# Side chains at the interface of a minibinder and a Bacillales TPR repeat protein

The starting design is a helical minibinder of 64 residues that sets three helices and a loop against its target, a TPR repeat protein from Bacillales.

Target sequence: MRWQTTDVDTYQQSKAYVDTILVPLVPVSLDDEMRSKVAMGEYISLITMEMEKQFRGRLLQLPPLMYPSTESEESIGERLSIWVDEFRTHEVKHVIWLTSDPRLKKLEDVAPGLLLWIPHLPVEHLDPNYRTKTIRDQMQQLLPVVMDEWRKEDGLV

Starting binder: GLEEFLEEFREKFGDEPFEKLKRFLREIYGSEEEGYEMLEAILAFYPPDFFALLAIFEKAVRNQ

Folding the sequences together gives this model.
Amino acid sequence: MRWQTTDVDTYQQSKAYVDTILVPLVPVSLDDEMRSKVAMGEYISLITMEMEKQFRGRLLQLPPLMYPSTESEESIGERLSIWVDEFRTHEVKHVIWLTSDPRLKKLEDVAPGLLLWIPHLPVEHLDPNYRTKTIRDQMQQLLPVVMDEWRKEDGLV
Amino acid sequence: GLEEFLEEFREKFGDEPFEKLKRFLREIYGSEEEGYEMLEAILAFYPPDFFALLAIFEKAVRNQ
Repeated sequence: MRWQTTDVDTYQQSKAYVDTILVPLVPVSLDDEMRSKVAMGEYISLITMEMEKQFRGRLLQLPPLMYPSTESEESIGERLSIWVDEFRTHEVKHVIWLTSDPRLKKLEDVAPGLLLWIPHLPVEHLDPNYRTKTIRDQMQQLLPVVMDEWRKEDGLV
Repeated sequence: GLEEFLEEFREKFGDEPFEKLKRFLREIYGSEEEGYEMLEAILAFYPPDFFALLAIFEKAVRNQ
């Protein structure tokens, strides 16, 4: 499911099955790091779209949670906890945070939900066939991690 | 690891592509240091695909 008005009715009718929320995490910088943070966000957006397509029947994609590149990992982790508390009031059983920011790897063990860290690959600099293959290979690496998250939870329905 | 990747890249593709790689890492990841950190993280994430990663970065450098 996408964050679009055309998917709203389907989501509301399917809450028992669409039990997973996907949130991209994107750093923002307006200084000399701006180019690299914009590129990272573009990559995360691409992979988010591919994850939504792959898992469409169970996953709701939200808009990115943006943060200043200077915000501490502790502050970001606290905001993730606030969001998870909100989501859990709405039949959400799983929350997946998607990031390529190396600073956020520290949150894997402490943040609520599943923090998926993926390396930022330079797909925009590849020819179309290599780009497609690289994205497919990245998705194949993510699939077992997502499936393990869904298996670890009780089958509480 | 990172040192092996950089050494193999230089040996396989030569000095000019290696200098282009260093500039590319700086442009894409923000600095040469951050670029090396990202490469190290990529290698830890994809250890069986070492030679595929060499090809990906050579093609990326060649295309821009």

Binder helix 3 lays Met38, Ala41, Ile42 and Phe45 along the target stretch from Trp117 to Leu121, and binder Tyr46, in the following loop, reaches target Gln138 and Gln141. Helices 2 and 4 meet over target Pro122 and His125, with helix 4 extending to target Leu126 and Tyr130.

All structures and binding outcomes here come from computation, with nothing measured. Each round modifies the baseline, meaning the best design so far, and is judged against it.

## Helix 3 and the target strand

Round 1 tries M38S/F45L, and the design ranks lower. Binder Met38 normally lies against target Pro102, Trp117, Pro119 and His120, while binder Phe45 covers target Pro119 and Gln141. Both replacements offer less nonpolar surface, which may be the problem. However, the variant cannot be placed reliably on the target, and the changes cannot be judged separately.

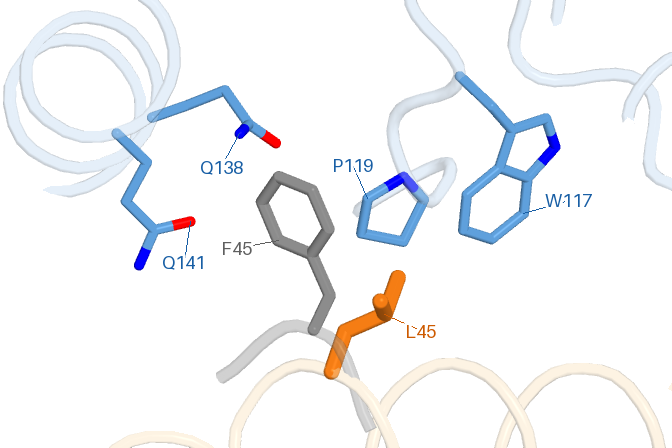
F45L near target Trp117, Pro119 and Gln141, with the old side chain gray, the new one orange and target residues blue. Dashes in these pictures mark polar contacts in a single prediction; the text counts only contacts that most of the models share.

Round 2, M38R/Q64M, is predicted to bind far more weakly. Binder Gln64 only grazes target His125, so suspicion falls on Arg38, which would bring a charge into the largely nonpolar patch that methionine occupies. With paired changes and no dependable model of the complex, that remains an inference.

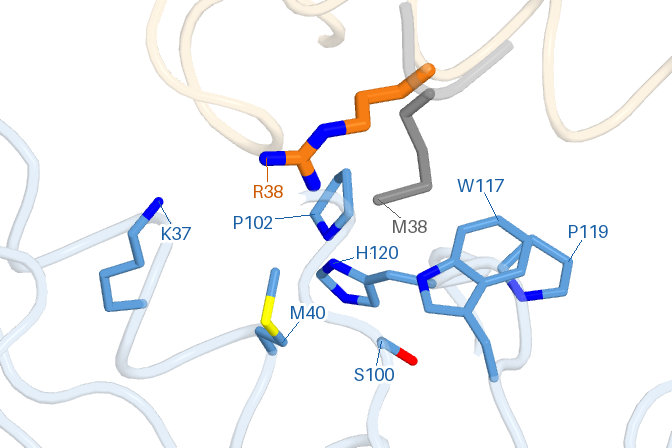
M38R amid target Met40, Pro102, Trp117, Pro119 and His120.

In round 3, E34M leaves predicted affinity about the same. Binder Glu34 sits near target Glu33, another negative charge, and methionine removes that pairing without finding a lasting contact of its own. The repulsion probably costs little, as is common where water screens charges. The starting design remains the baseline.

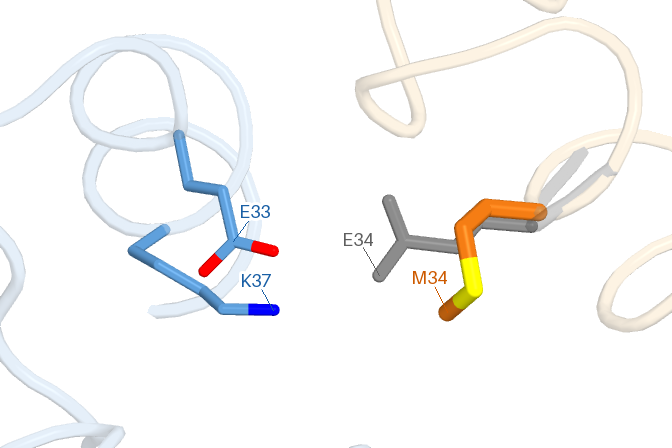
E34M beside target Glu33 and Lys37.

## The flanking helices and the loop

Round 4 brings P48M/K59H, which ranks higher and becomes the baseline. Binder Lys59 rests on target Tyr130 alone. His59 keeps that contact, adds target Leu126 and Asp127, and hydrogen bonds to both the backbone and side chain of the aspartate. A compact ring that can pack and hydrogen bond seems to suit this spot. Neither proline nor methionine at binder position 48 touches the target consistently here, but replacing a proline can alter a loop, so the credit stays with the pair.

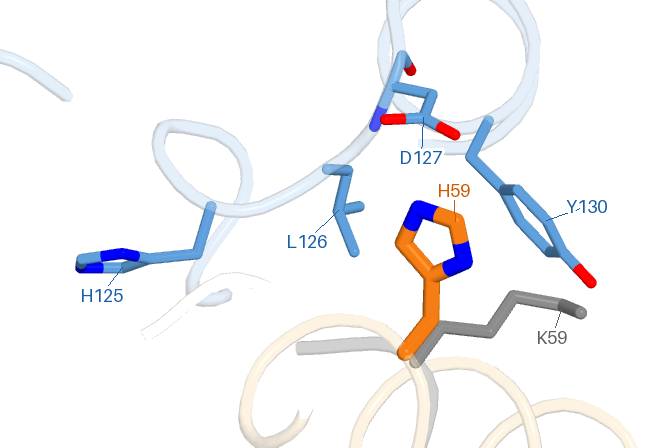
K59H with target His125, Leu126, Asp127 and Tyr130.

With I28T in round 5, predicted affinity is higher, and the change is kept. Binder Ile28, on helix 2, leans on target His125, whereas the smaller, more polar threonine only brushes target Ser36 and His120. Elsewhere, binder Ala41, Ile42 and Phe45 pick up target Pro119, His120 and Ile118, respectively, so less bulk may let helix 3 settle better. Binder His59 loses its hold on target Asp127, suggesting that this contact is dispensable.

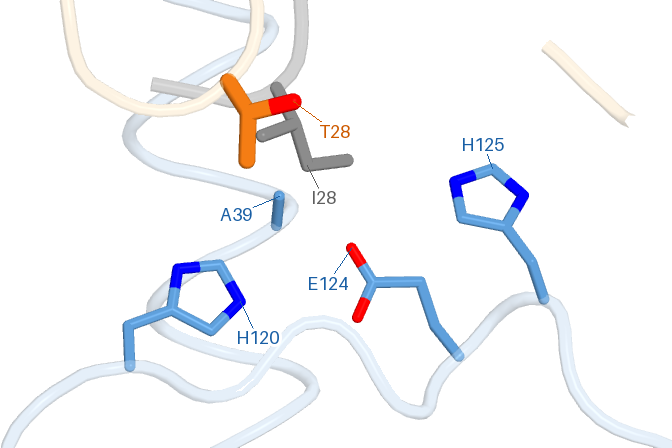
I28T near target Ala39, His120, Glu124 and His125.

Round 6 makes P47K, which is expected to enhance affinity. Binder Pro47 simply rests against target Gln141, while Lys47 hydrogen bonds to it through the binder backbone. Replacing proline frees a backbone NH and relaxes the loop's geometry, so the benefit may owe more to the main chain than to the charge. The baseline now carries I28T/P47K/P48M/K59H.

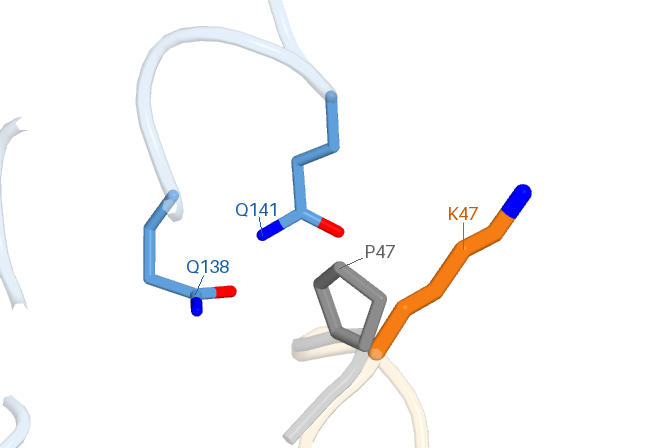
P47K next to target Gln138 and Gln141.

F24E/I56V, in round 7, ranks far lower. Binder Phe24 covers target Pro122, but glutamate gives that up and scarcely reaches target His125. Binder Val56 retains isoleucine's contacts with target Pro122 and Leu126. Trading an aromatic ring for a charge beside the proline looks the likelier cause, although the shorter valine could contribute.

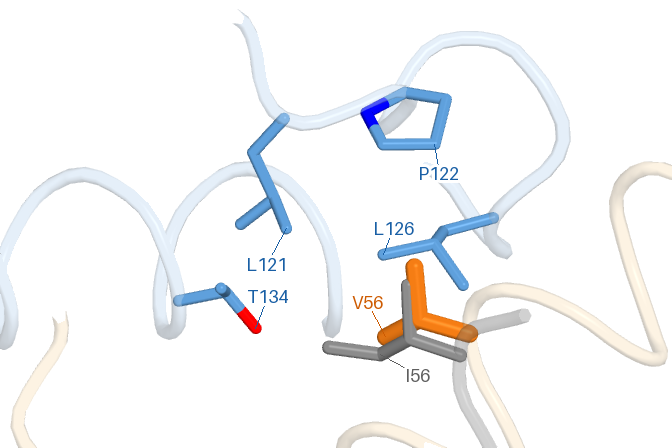
I56V among target Leu121, Pro122, Leu126 and Thr134.

Round 8 pairs F24L/A41Y and is predicted to bind more weakly. Binder Leu24 touches target His125 instead of Pro122. On helix 3, binder Tyr41 keeps target Trp117 and reaches Pro102 and Lys105, but loses alanine's contact with Pro119. Binder Tyr46 also exchanges its baseline hydrogen bonds, to target Tyr43 and the Pro119 backbone, for bonding to Gln138. Either the added bulk or the missing ring could be shifting the binder.

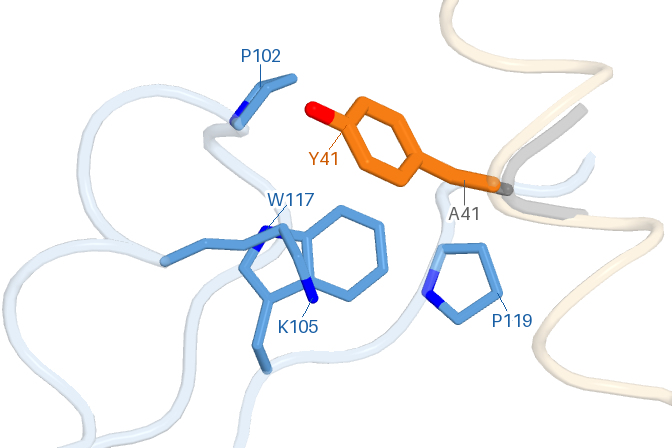
A41Y with target Pro102, Lys105, Trp117 and Pro119.

## The patch around target Pro119 and His120

Round 9 tests I42Q alone, and predicted affinity is much lower. Binder Ile42 sits against target His120 and Leu121. Glutamine still touches the leucine and even hydrogen bonds to the His120 backbone, but binder Tyr29 switches from that backbone to the histidine side chain, and binder His59 loses target His125. A new hydrogen bond apparently cannot pay for placing a polar amide in this nonpolar site.

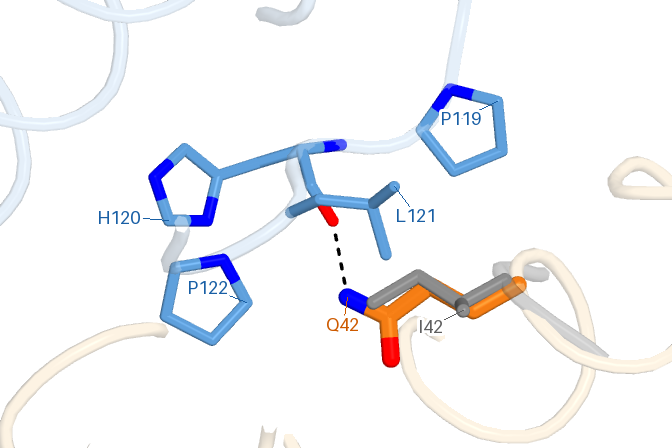
I42Q against target Pro119, His120, Leu121 and Pro122.

In round 10, Y29F/M38F is expected to reduce affinity sharply. Binder Phe29 still meets target His120 but lacks the hydroxyl that bonds to its backbone. Binder Phe38 touches only target Pro102, abandoning methionine's contacts with Trp117, Pro119 and His120. A rigid ring may be unable to follow a surface that a flexible chain fits, though neither change is tested alone.

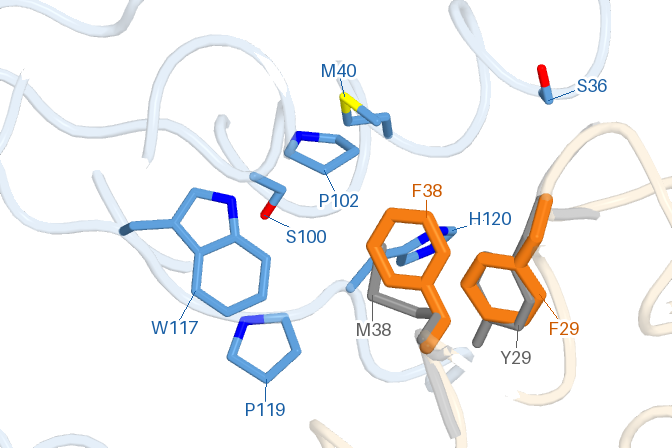
Y29F/M38F with target residues including Pro102, Trp117, Pro119 and His120.

Round 11, F45E, ranks far below the baseline. Binder Phe45 spans target Ile118, Pro119 and Gln141. Glutamate instead forms a salt bridge with target Lys105 and lies against Trp117 and Pro119, while binder Tyr46 loses its bonds to target Tyr43 and Pro119. The charge pair seems a poor substitute for the ring's broad nonpolar face.

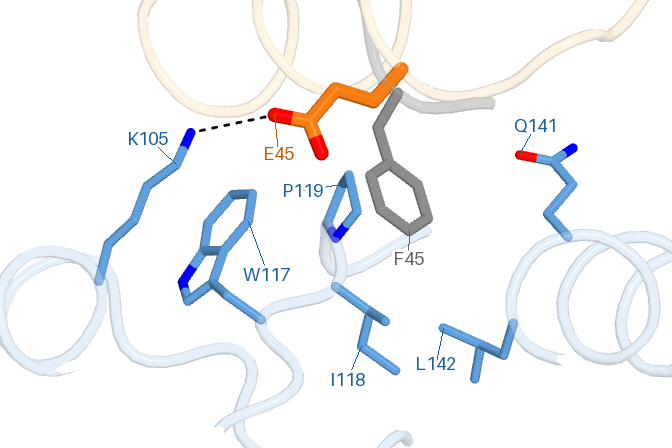
F45E near target Lys105, Trp117, Ile118, Pro119 and Gln141.

Y46L follows in round 12 and is predicted to bind much more weakly. Leucine touches the same target residues as binder Tyr46, namely Pro119, Leu121 and Gln138, but its side chain cannot hydrogen bond to target Tyr43 or the Pro119 backbone. Neighbouring binder Phe45 also slips off target Ile118. This position appears to need a large ring, a hydrogen bond donor, or both.

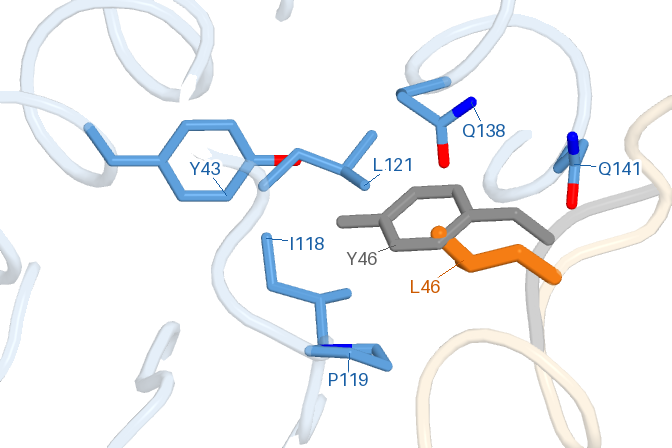
Y46L among target Tyr43, Pro119, Leu121 and Gln138.

## The loop and the end of helix 4

Round 13 introduces M48Y, and predicted affinity falls steeply. In the current baseline, binder Met48 contacts target Gln138, whereas tyrosine finds no stable partner. Helix 3 is affected too, with binder Met38, Ala41 and Ile42 losing target Trp117, Pro119 and His120, respectively. Perhaps the bulky ring disturbs the loop and, through it, the seating of the helix.

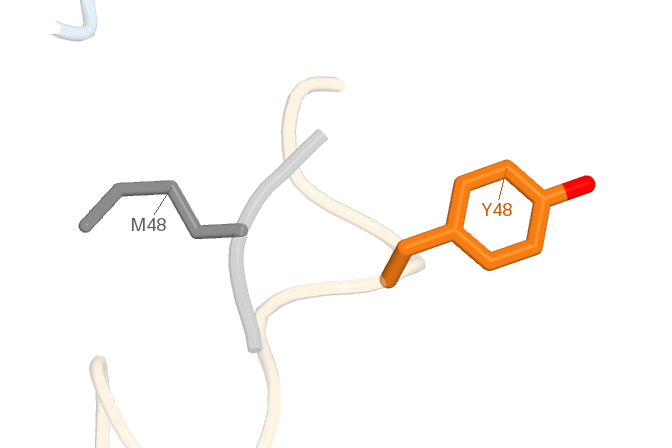
M48Y, with the old binder overlaid on the new pose and no target residue near enough to draw.

Round 14 combines K47L/A60L and ranks far lower. In the baseline, binder Lys47 bonds through its backbone to target Gln141, and binder Ala60 lightly touches target Pro122 and His125. The variant's placement is too uncertain to read contacts from. Leucine could in principle make the same backbone bond, so crowding at position 60 is a reasonable but unproven explanation.

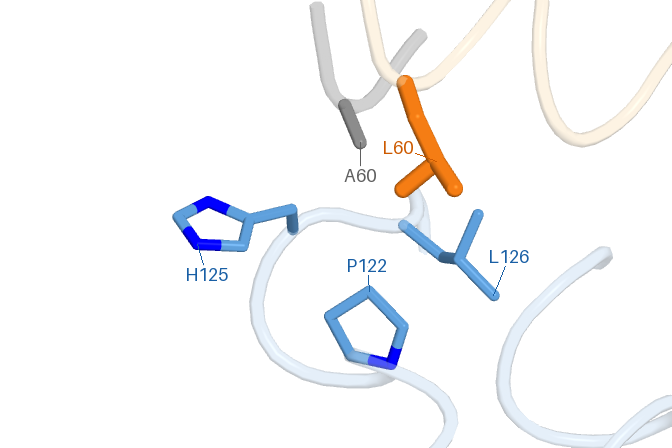
A60L facing target Pro122, His125 and Leu126.

A60G, in round 15, ranks about level with the baseline and is not adopted. Glycine keeps a faint contact with target His125 and drops the one with Pro122. The methyl group of binder Ala60 therefore seems to contribute little.

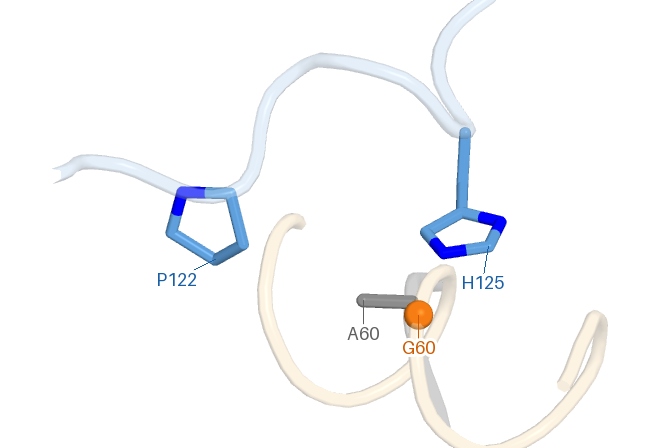
A60G beside target Pro122 and His125.

## Across the central interface

Round 16 tries I42L/N63L, and predicted affinity is far lower. Binder Leu42 keeps target His120 and Leu121 and adds Pro119, while binder Leu63 touches target His125 as asparagine does. These local contacts do not explain the drop. Binder Tyr46 does lose its hydrogen bonds to target Tyr43 and Pro119, so altered side chain shape may be disturbing the fit nearby.

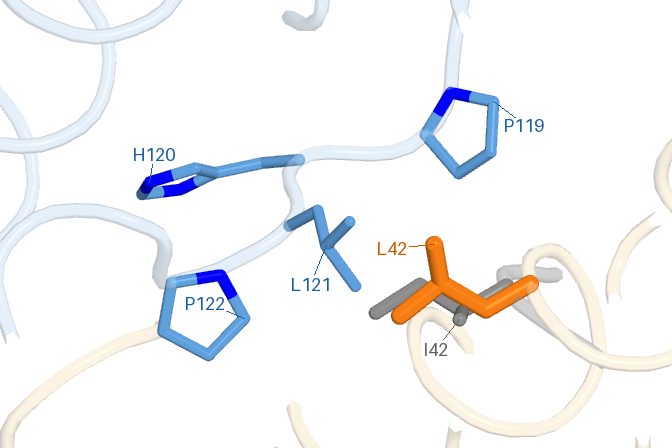
I42L along target Pro119, His120, Leu121 and Pro122.

Round 17, Y29L/Y46W, is predicted to bind more tightly and becomes the baseline. Binder Leu29 gives up tyrosine's bond to the target His120 backbone but lies against both His120 and Pro122. Binder Trp46 loses target Tyr43 and Leu121, keeps Gln138 and the bond to the Pro119 backbone, and extends onto Ile118, Gln141 and Leu142. An indole offers a hydrogen bond donor and a broad ring, both missing from leucine in round 12. That is a plausible source of the gain, but Leu29 may share in it.

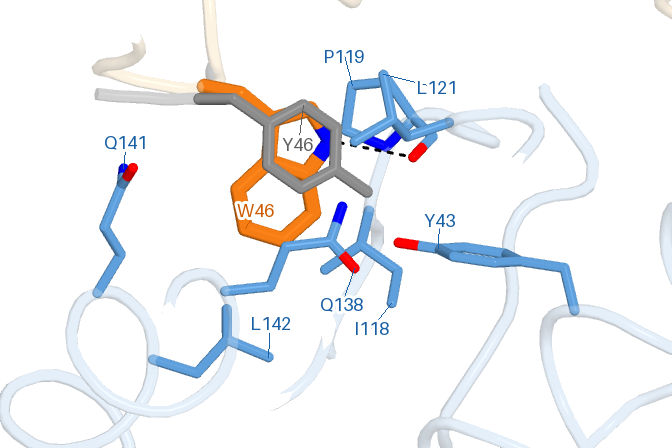
Y46W with target Tyr43, Ile118, Pro119, Gln138, Gln141 and Leu142.

In round 18, M38K/A52F ranks much lower. Binder Met38 covers target Pro102, Pro119 and His120, and binder Ala52 just skims target Tyr130. No trustworthy arrangement emerges for the variant. A charge at position 38 may again be poorly tolerated, as suspected in round 2, but the much larger side chain at 52 could also interfere.

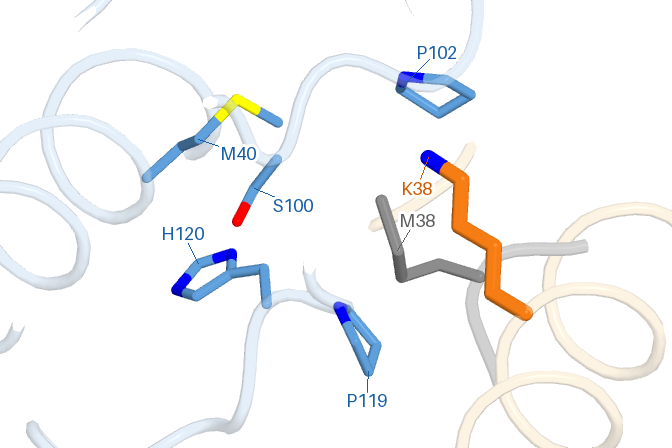
M38K amid target Met40, Ser100, Pro102, Pro119 and His120.

## What the target asks of a binder

The best design overall comes from round 17. It carries I28T/Y29L/Y46W/P47K/P48M/K59H, ranks far above the start and has a confidently predicted interface.

Final binder: GLEEFLEEFREKFGDEPFEKLKRFLRETLGSEEEGYEMLEAILAFWKMDFFALLAIFEHAVRNQ

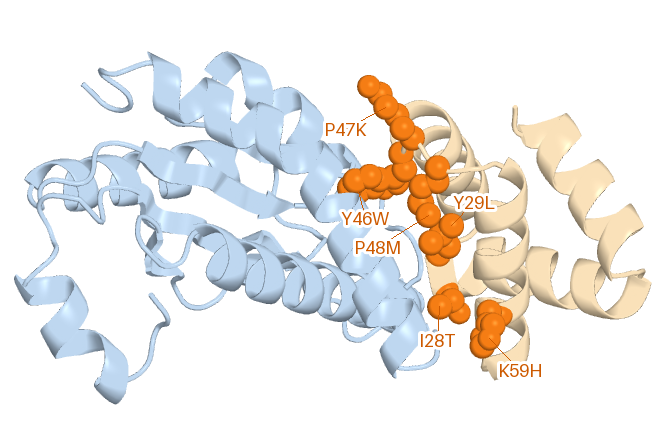
The whole final complex, with the target pale blue, the binder pale orange and side chains that differ from the start as orange spheres.

The predictions favor a closely fitted nonpolar face over the target stretch from Trp117 to Pro122. On the binder, that means flexible Met38, small Ala41, branched Ile42 and aromatic Phe45, with Phe24 and Leu29 covering target Pro122. The evidence is cleanest at positions 42 and 45, which are changed alone, while the others are tested only in pairs. Binder position 46 does best with a large aromatic side chain that can donate a hydrogen bond to the target Pro119 backbone.

Around that center, the predictions favor binder Thr28 over isoleucine, Lys47 over proline and Met48 over tyrosine. On helix 4, the favored design sets Ile56 and His59 against target Leu126 and Tyr130, and position 60 tolerates either alanine or glycine.

The changes to avoid are charged or polar side chains in the nonpolar center, even when they offer a salt bridge or hydrogen bond, and probably extra bulk at binder positions 41 and 60. Removing the like charge at binder position 34 brings no predicted benefit, and even a swap as mild as isoleucine to leucine at position 42 deserves caution.